The target is an OmpA/MotB domain-containing protein from Thermodesulfobacteriota, or possibly one domain of it: MKQALEDSKAASIEREGNLITILLKGDFMFDTNSFIVKPGLYNEIDRISRVLVEYPQTNIIVEGHTDSVGSETYNISLSEKRAIAVQNILTQKNVSPSRISINGLGESQPRATNSTPEGRQQNRRVEVKVSPVGSDPI

The starting binder is an antibody Fv, with each chain numbered sequentially: VH: EVQLVQSGAEVKKPGASVKVSCKASGYTFTDEFIHWVRQAPGQGLEWMGRILPYNNYINYAQKFQGRVTMTRDTSISTAYMELSRLRSDDTAVYYCARDNLDYWGQGTLVTVSS VL: QSVLTQPPSVSEAPRQRVTISCSGSSSNIGSQGVHWYQQLPGKAPKLLIYYNDKRSAGVSDRFSGSKSGTSASLAISGLQSEDEADYYCAARDTINNEWVFGGGTKLTVL

Computed backbone of the complex, before any changes:
């Protein structure tokens, strides 16, 4: 998985134990106030999707995140729609919908300070969190 | 200026289905969830589910799973809620509302009687 | 019954202040915040307060909201007869990915 996403400008990978977090940079994926994924970034999501299809025994959480600009309610809604848009593309690329859950977190979980443009840019993101399922879903 | 205009009242027999429409104007229809909420006579509000018109993403309340179908037609900015296998305790006013439940339609009374 | 718990009724004299409580859990009010709706007789609900304490456009500053932990309150000051209505709290619930409502509170202005 990590090697398939090496050299991406729009995505980075973090690992903590069995949890893999794919960070999709929001400014590369969406225009301001939009949840429509830019057409030029479909290759990145396609690469992610192919890896996820090869590892079917994983749970996937797609989390949307914003900076602190705008109302909390608006940002929760926008972040959820952004996560849904990413999930929709993963599903179109044959990732099973049953593996994917959605969470719109708005501005509630910053990675960097919202006091600077650079920090706000880091906060505008979608996180694709991948972890092993229990081997028995029942 | 945001408006949600619903279809008119309906009378149905038990076992039938009903389909309520909700026509939106004054905003970009595809960008906002449409929720469906009902209220039985003298009772509180009960959330039924939501649909995002852009990509047809839908969540149904567990209570209505299997009986409710939410659809939309983006060409006429209209959302629909269909409830099947009606019974007398489905008698209610059915509302559509925009996310986050900030603008509401006028409501549609559905009466289920034998 | 209702996932969010409200008193079934409250009453108070004109020009006084009343509060309406709403009790939930960490999966709804605690993590997602709360919204408040006014429903006048025969009318659709109207958004008063969103995300704990923010007033909807055109709503009087006599209405205010607050949240503490998994509980929330709607306060109405300077009560007027026009405030007689049913009031509902609502929140998203993350366990079932649903919206949930309180059972409603009937406000009577004495």
């Amino acid at each position: 998985m990590k090697q398939a996403l090496e050299d991406s400008k729009a995505a980075s990978i973090e690992r903590e134990g069995n949890l893999i977090t794919i960070l999709l940079k929001g400014d590369f994926m969406f225009d301001t106030n939009s949840f429509i994924v830019k057409p030029g970034l479909y290759n990145e999501i396609d690469r992610i999707s192919r890896v996820l299809v090869e590892y079917p025994q994983t749970n996937i959480i797609v989390e949307g995140h914003t900076d602190s600009v705008g109302s909390e309610t608006y940002n929760i809604s926008l972040s959820e729609k952004r996560a849904i848009a990413v999930q929709n593309i993963l599903t179109q690329k044959n990732v099973s919908p049953s593996r994917i859950s959605i969470n719109g977190l708005g501005e509630s979980q910053p990675r960097a300070t919202n006091s600077t443009p650079e920090g706000r840019q880091q906060n505008r993101r979608v996180e694709v969190k991948v972890s092993p399922v229990g081997s028995d879903p029942i | 200026e945001v408006q949600l205009v619903q279809s008119g009242a309906e009378v149905k027999k038990p076992g039938a289905s009903v389909k309520v429409s909700c026509k939106a104007s004054g905003y970009t229809f595809t960008d906002e969830f449409i929720h469906w909420v009902r209220q039985a006579p003298g009772q509180g509000l009960e959330w039924m589910g939501r649909i995002l018109p852009y990509n047809n993403y839908i969540n149904y309340a567990q209570k209505f799973q299997g009986r409710v179908t939410m659809t939309r037609d983006t060409s006429i900015s209209t959302a629909y809620m269909e409830l099947s296998r009606l019974r007398s305790d489905d008698t209610a006013v059915y509302y559509c509302a925009r996310d986050n439940l900030d603008y509401w339609g006028q409501g549609t009374l559905v009466t289920v009687s034998s | 019954q209702s996932v969010l718990t409200q008193p079934p009724s409250v009453s108070e004299a004109p020009r006084q202040r009343v509060t309406i409580s709403c009790s939930g859990s960490s999966s709804n009010i605690g993590s997602q915040g709360v919204h408040w709706y006014q429903q006048l007789p025969g009318k659709a609900p109207k958004l008063l307060i969103y995300y704990n304490d923010k007033r909807s456009a055109g709503v009087s500053d006599r209405f205010s909201g607050s949240k503490s932990g998994t509980s929330a309150s709607l306060a109405i000051s300077g009560l007027q007869s026009e405030d007689e209505a049913d009031y509902y709290c609502a929140a998203r619930d993350t366990i079932n990915n649903e919206w949930v409502f309180g059972g409603g509170t009937k406000l009577t202005v004495l």

The site is a target helix and a neighbouring loop. On the helix, target Glu80 forms salt bridges with heavy-chain Arg50 and light-chain Arg92, target Lys81 pairs with heavy-chain Glu32, and target Ile84 lies against heavy-chain Phe33 and Tyr57. In the loop, target Phe35 and Ile36 meet heavy-chain Tyr54.

Every structure and outcome here comes from a prediction model, and none is a laboratory measurement. Each step makes a change to the working design, the best so far, and is judged against it.

## Step 1: heavy-chain Asn100Asp

Does Asn100Asp, in CDR-H3, affect how the binder binds the target?

Result: It seems to, as predicted binding improves. Asn100 rests against target Thr73, whereas the similarly sized but negatively charged aspartate keeps no lasting contact with the target. The contacts therefore do not explain the gain. Asp100 joins the working design.

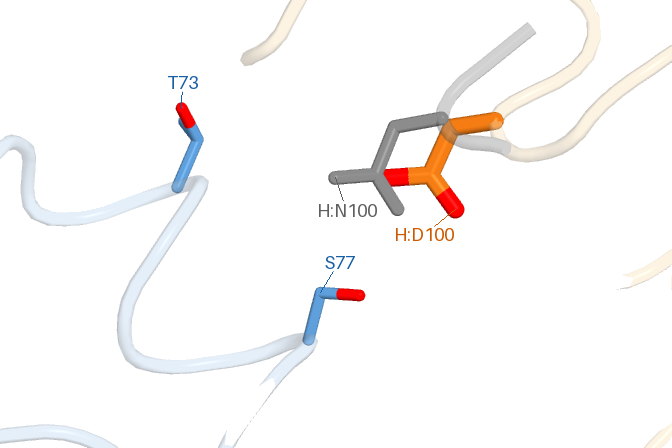
Heavy-chain Asn100Asp near target Thr73 and Ser77, with the old side chain in gray, the new one in orange and target residues in blue. Here and below, any dashes link polar atoms that lie close in one sampled model; only those that persist from model to model count as bonds in the text.

## Step 2: heavy-chain Tyr54Phe

What would you expect from Tyr54Phe, in CDR-H2?

Result: Expect much weaker binding. Phenylalanine covers target Phe35 and Ile36 just as tyrosine does, and heavy-chain Leu52 and Tyr57 even gain contacts with target Ile84 and Ile102, respectively. The missing hydroxyl may matter, but the contacts do not show why. Tyr54 stays.

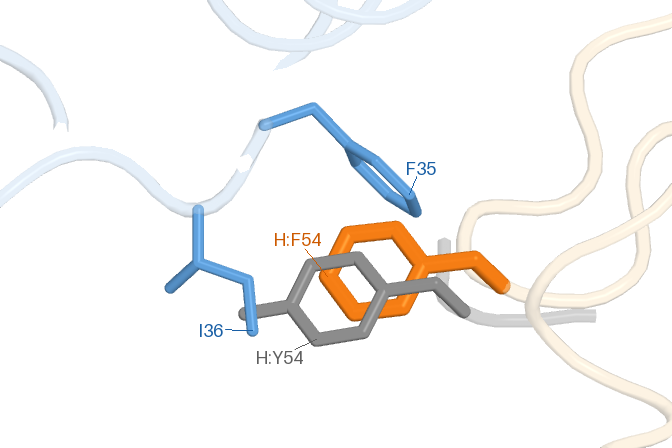
Heavy-chain Tyr54Phe with target Phe35 and Ile36.

## Step 3: heavy-chain Arg50His

How does Arg50His, in CDR-H2, affect recognition of the target?

Result: Predicted recognition suffers badly. Arg50 forms a salt bridge with target Glu80, and with histidine there the model cannot place the binder reliably. Histidine is shorter and mostly uncharged at neutral pH, so it probably cannot take over that pairing. Arg50 is kept.

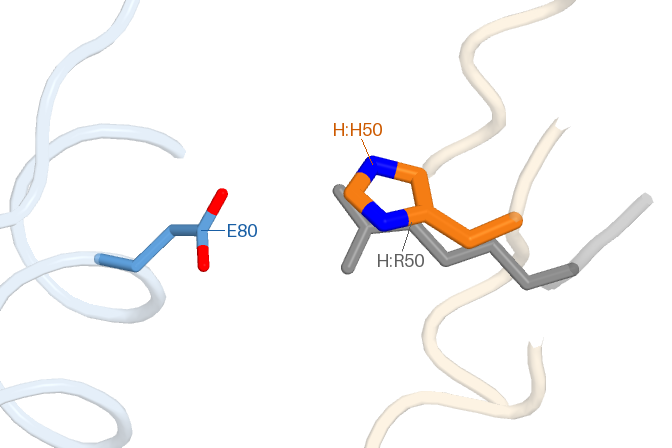
Heavy-chain Arg50His with target Glu80.

## Step 4: light-chain Arg92Phe

What is the expected binding outcome of Arg92Phe, in CDR-L3?

Result: Binding is predicted to be greatly diminished. Arg92 also pairs with target Glu80, and its replacement leaves the modelled complex uncertain. A nonpolar ring offers a carboxylate neither an opposite charge nor a hydrogen-bond donor, which likely accounts for the loss. Arg92 remains.

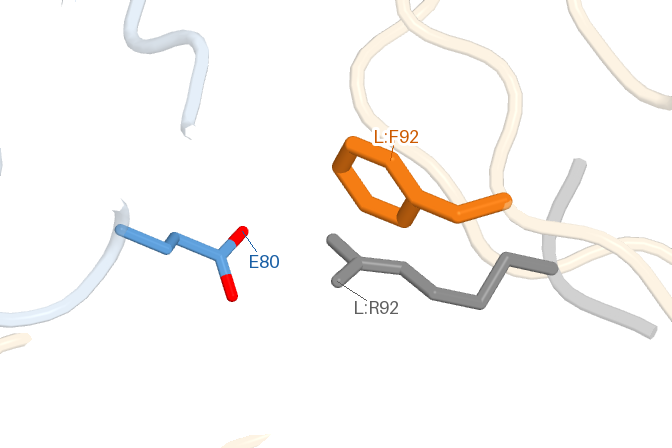
Light-chain Arg92Phe with target Glu80.

## Step 5: heavy-chain Tyr57Ile

Does Tyr57Ile, in CDR-H2, confer improved recognition of the target?

Result: No, predicted recognition worsens sharply. Tyrosine lies against target Ile84, but with isoleucine no dependable binding arrangement emerges. Isoleucine is hydrophobic too, so the position may need the reach and broad face of a ring. The working design keeps Tyr57.

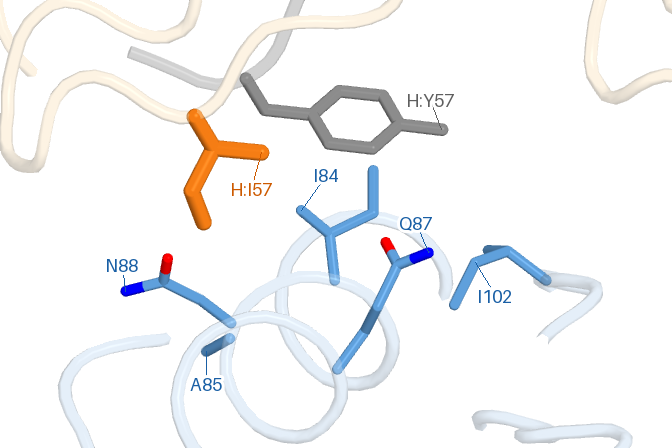
Heavy-chain Tyr57Ile with target Ile84, Ala85, Gln87, Asn88 and Ile102.

## Step 6: light-chain Arg92Asn

Does Arg92Asn make a difference to binding?

Result: It seems to, as predicted binding weakens greatly. The salt bridge to target Glu80 disappears, and asparagine finds no stable partner on the target. A new contact between light-chain Lys54 and target Thr73 does not compensate. With polar and nonpolar replacements both faring poorly, arginine's charge and length look important, and it stays.

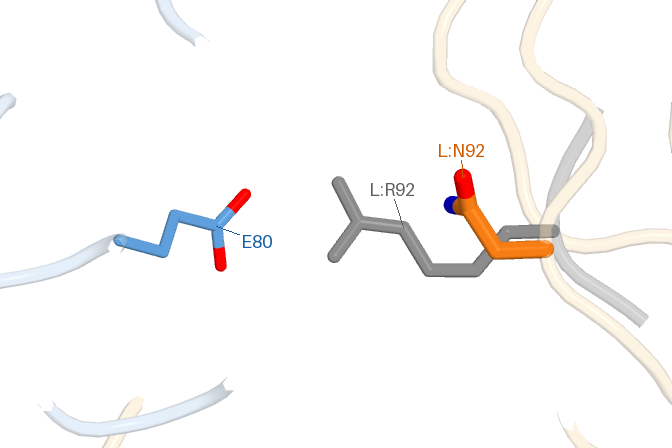
Light-chain Arg92Asn with target Glu80.

## Step 7: heavy-chain Tyr57Pro

What would you expect if Tyr57Pro were applied to the binder?

Result: Expect far weaker binding. The model no longer settles on a convincing complex. Proline removes the aromatic surface that meets target Ile84, and it also restricts the backbone, so either effect could contribute. The change is dropped.

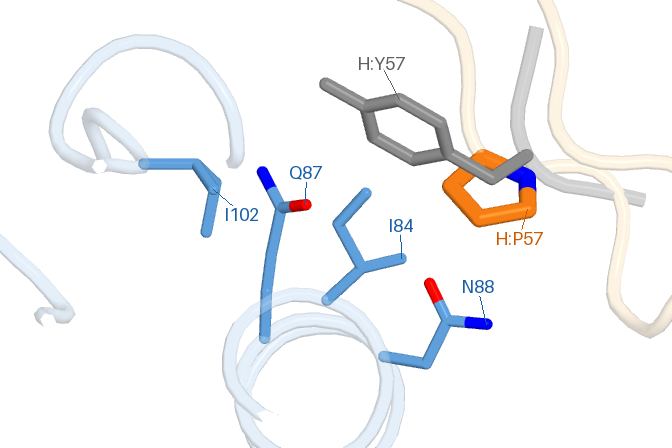
Heavy-chain Tyr57Pro with target Ile84, Gln87, Asn88 and Ile102.

## Step 8: heavy-chain Tyr57Leu

What does Tyr57Leu do to recognition of the target?

Result: Recognition suffers heavily in the prediction, and the binder's placement is again uncertain. Leucine is easier on the backbone than proline and branches farther out than isoleucine, yet it does no useful job in tyrosine's place. What all three lack is a large aromatic face, the likely requirement beside target Ile84. Tyr57 stays.

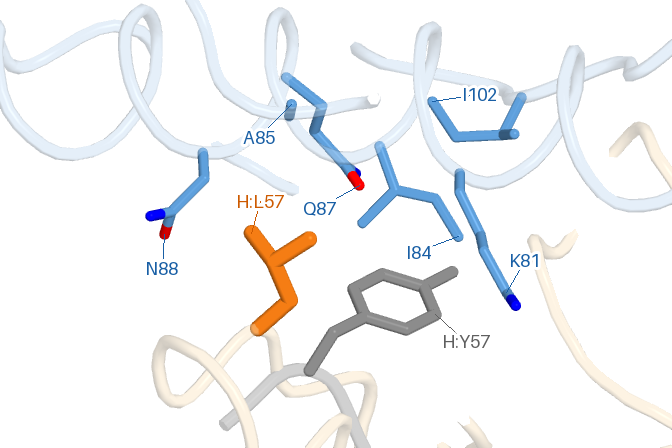
Heavy-chain Tyr57Leu with target Lys81, Ile84, Ala85, Gln87, Asn88 and Ile102.

## Step 9: heavy-chain Tyr54Ile

What binding outcome would you expect from Tyr54Ile?

Result: Probably diminished binding, according to the model. Isoleucine still meets target Phe35 but loses tyrosine's contact with target Ile36, while heavy-chain Tyr57 picks up target Gln87. Reduced coverage of the loop may contribute. It cannot be the whole story, since phenylalanine keeps that coverage and suffers a larger drop. Tyr54 is retained.

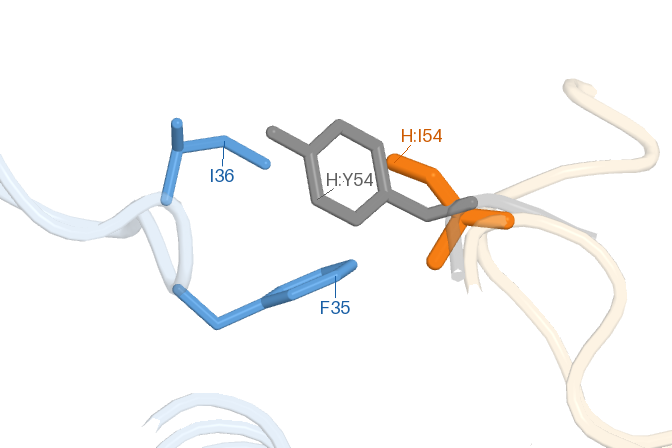
Heavy-chain Tyr54Ile with target Phe35 and Ile36.

## Step 10: heavy-chain Asp99Glu

Does Asp99Glu, in CDR-H3, improve recognition of the target?

Result: Yes, predicted recognition improves. In the working design, Asp99 only grazes target Ser77. Glutamate forms a hydrogen bond with Ser77 and a salt bridge with target Lys81, plausibly because its extra methylene carries the same charge farther out.

The surroundings adjust too: heavy-chain Glu32 gives up its salt bridge to Lys81, and heavy-chain Phe33 now leans on that lysine. Lys81 thus trades one acidic partner for another. Glu99 is carried forward alongside Asp100.

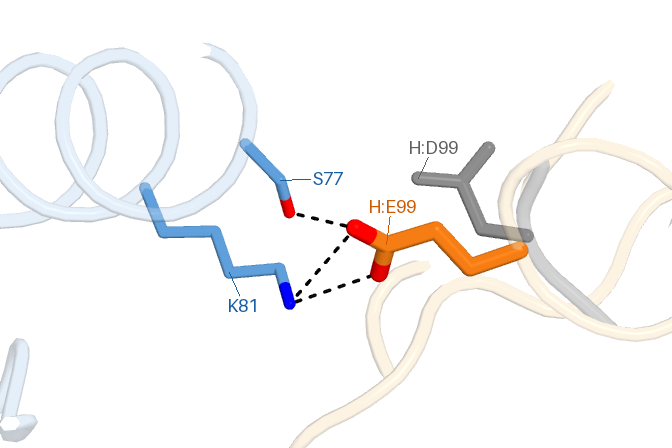
Heavy-chain Asp99Glu with target Ser77 and Lys81.

## Step 11: heavy-chain Tyr54Leu

Does Tyr54Leu alter how the binder binds the target?

Result: It seems to, as modelled binding weakens. Like isoleucine, leucine keeps the contact with target Phe35 and loses the one with target Ile36. Every replacement tried here lacks tyrosine's hydroxyl, which hints at a role for that group, although no hydrogen bond to the target is seen for it. Tyr54 remains.

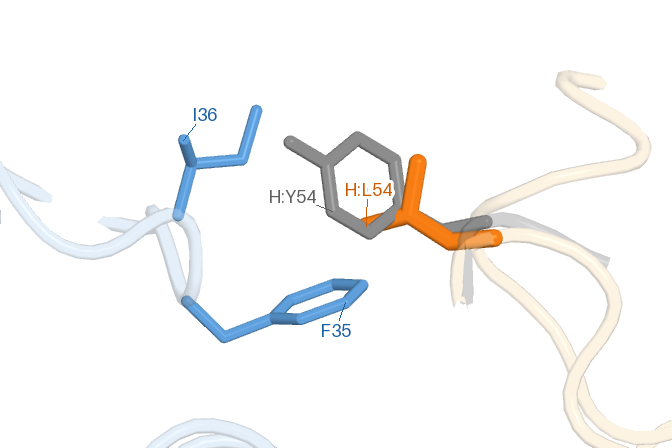
Heavy-chain Tyr54Leu with target Phe35 and Ile36.

## Step 12: heavy-chain Arg50Ser

What would you expect of a binder carrying Arg50Ser?

Result: Expect much weaker binding. Serine loses the salt bridge to target Glu80 and holds on to nothing else on the target. Heavy-chain Phe33 comes against Glu80, heavy-chain Asp100 forms a hydrogen bond with target Ser77, and light-chain Tyr51 shifts from target Thr73 to Glu72. As with histidine, losing a long, positive side chain appears to be the cost, and the new contacts do not repay it. Arg50 stays.

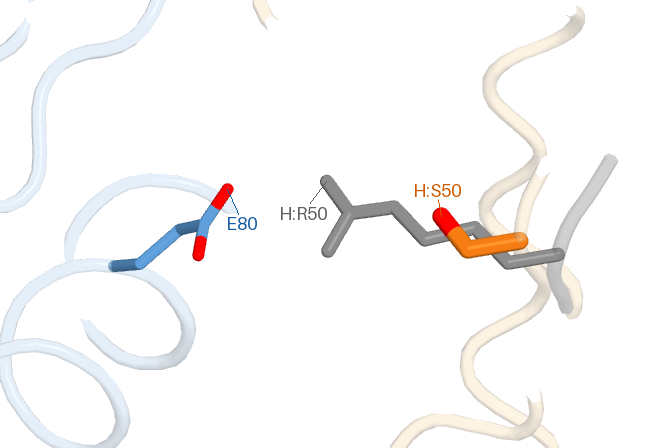
Heavy-chain Arg50Ser with target Glu80.

## Step 13: heavy-chain Asn55Phe

What effect does Asn55Phe, in CDR-H2, have on recognition?

Result: Recognition is predicted to improve. Asparagine only brushes target Ile84, Ala85 and Asn88. Phenylalanine settles against these helix residues and also reaches target Phe35, while heavy-chain Leu52 gains contact with Ile84. The ring probably fills a largely nonpolar space between helix and loop that the small, polar amide leaves underused. Phe55 enters the working design.

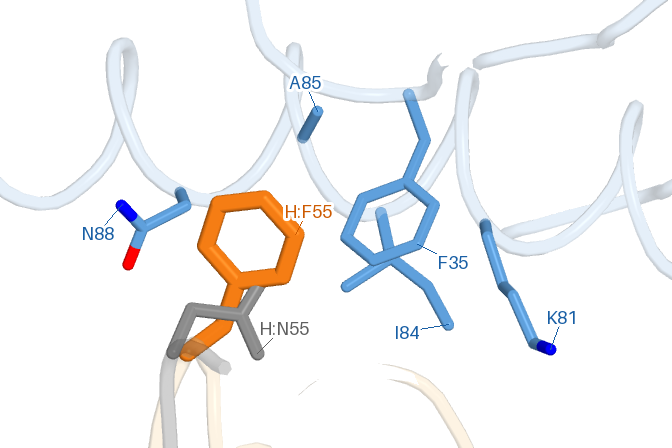
Heavy-chain Asn55Phe with target Phe35, Lys81, Ile84, Ala85 and Asn88.

## Step 14: heavy-chain Tyr57Trp

What is the expected outcome for binding of Tyr57Trp?

Result: Predicted binding is about unchanged. Tryptophan preserves the packing against target Ile84 and adds a hydrogen bond to target Gln87, with no evident benefit. Its tolerance here, unlike that of isoleucine, leucine or proline, supports the idea that the position needs an aromatic side chain. Tyr57 is kept.

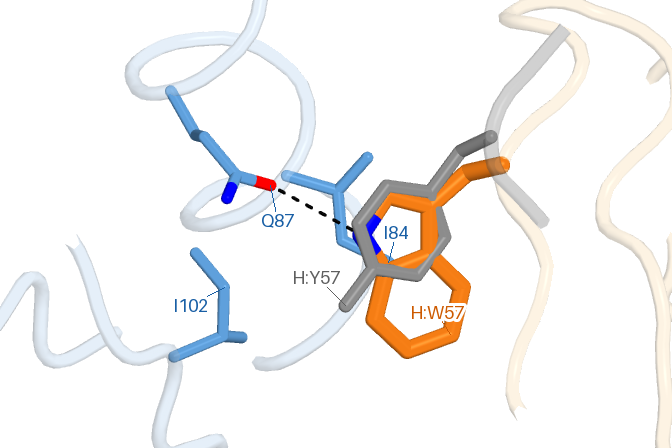
Heavy-chain Tyr57Trp with target Ile84, Gln87 and Ile102.

## Step 15: light-chain Asn97Gln

Does Asn97Gln, in CDR-L3, confer better recognition of the target?

Result: No, recognition is essentially unaffected in the model. Asparagine has no persistent target contact, and the longer glutamine merely skims target Asn103. Light-chain Tyr51 also gains contact with target Ile76. Position 97 seems too peripheral for a slightly longer amide to matter, and Asn97 stays.

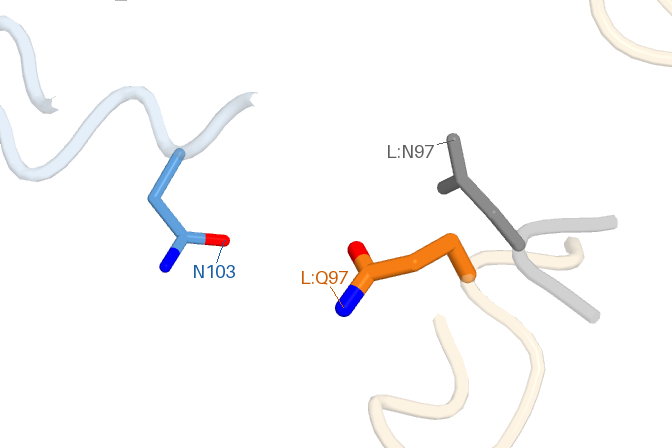
Light-chain Asn97Gln with target Asn103.

## Step 16: light-chain Tyr51Phe

Does Tyr51Phe, in CDR-L2, affect binding to the target?

Result: It doesn't appear to in the prediction. Tyrosine rests on target Thr73, and phenylalanine spreads across Glu72, Thr73 and Ile76 without a clear gain. The hydroxyl seems dispensable here, although the same swap is very costly at heavy-chain position 54. Tyr51 is retained.

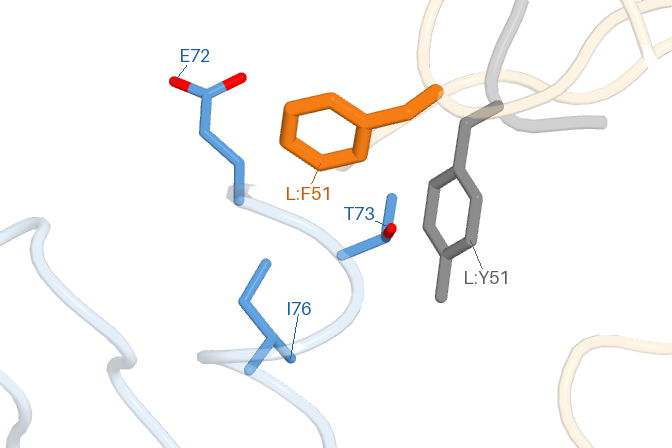
Light-chain Tyr51Phe with target Glu72, Thr73 and Ile76.

## The resulting design

The best design carries heavy-chain Asn55Phe + Asp99Glu + Asn100Asp, with the light chain unchanged. It is predicted to bind far better than the starting design, and its interface is modelled with confidence.

Its sequence is: VH: EVQLVQSGAEVKKPGASVKVSCKASGYTFTDEFIHWVRQAPGQGLEWMGRILPYFNYINYAQKFQGRVTMTRDTSISTAYMELSRLRSDDTAVYYCAREDLDYWGQGTLVTVSS VL: QSVLTQPPSVSEAPRQRVTISCSGSSSNIGSQGVHWYQQLPGKAPKLLIYYNDKRSAGVSDRFSGSKSGTSASLAISGLQSEDEADYYCAARDTINNEWVFGGGTKLTVL

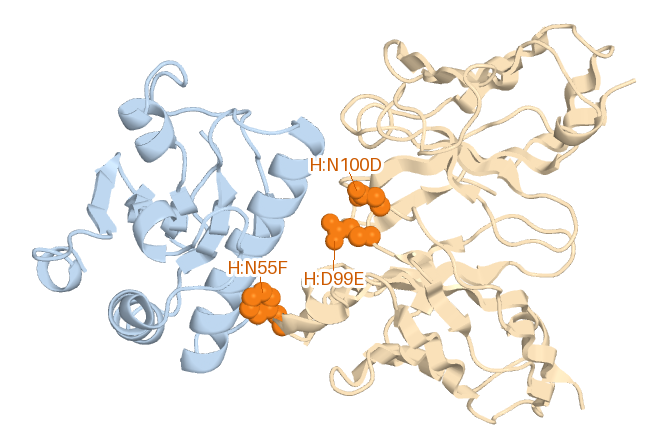
The whole final complex, with the target in pale blue, the binder in pale orange and side chains that differ from the start as orange spheres.

## What this target wants

The predictions favor long, positive side chains around target Glu80, supplied by heavy-chain Arg50 and light-chain Arg92. Every replacement tried for either arginine is heavily penalized. Nearby, they favor an acid long enough to reach both target Ser77 and Lys81, as heavy-chain Glu99 does. Aspartate is preferred to asparagine at heavy-chain position 100, for reasons the contacts leave open.

Across target Phe35, Ile36, Ile84 and Ala85, the predictions favor aromatic side chains on the heavy chain: tyrosine at 54, phenylalanine at 55, and tyrosine or tryptophan at 57. Heavy-chain Asp31, Phe33 and Leu52 complete this surface, though they are never varied. Light-chain positions 51 and 97 tolerate the conservative changes tried.

The modelled results argue against removing either arginine, putting an aliphatic residue at heavy-chain 54 or 57, or taking the hydroxyl off heavy-chain Tyr54. Extra contacts alone are a poor guide: the additions the predictions favor give target Ser77 and Lys81 a well-placed acid and fill the space between the target's helix and loop with a ring.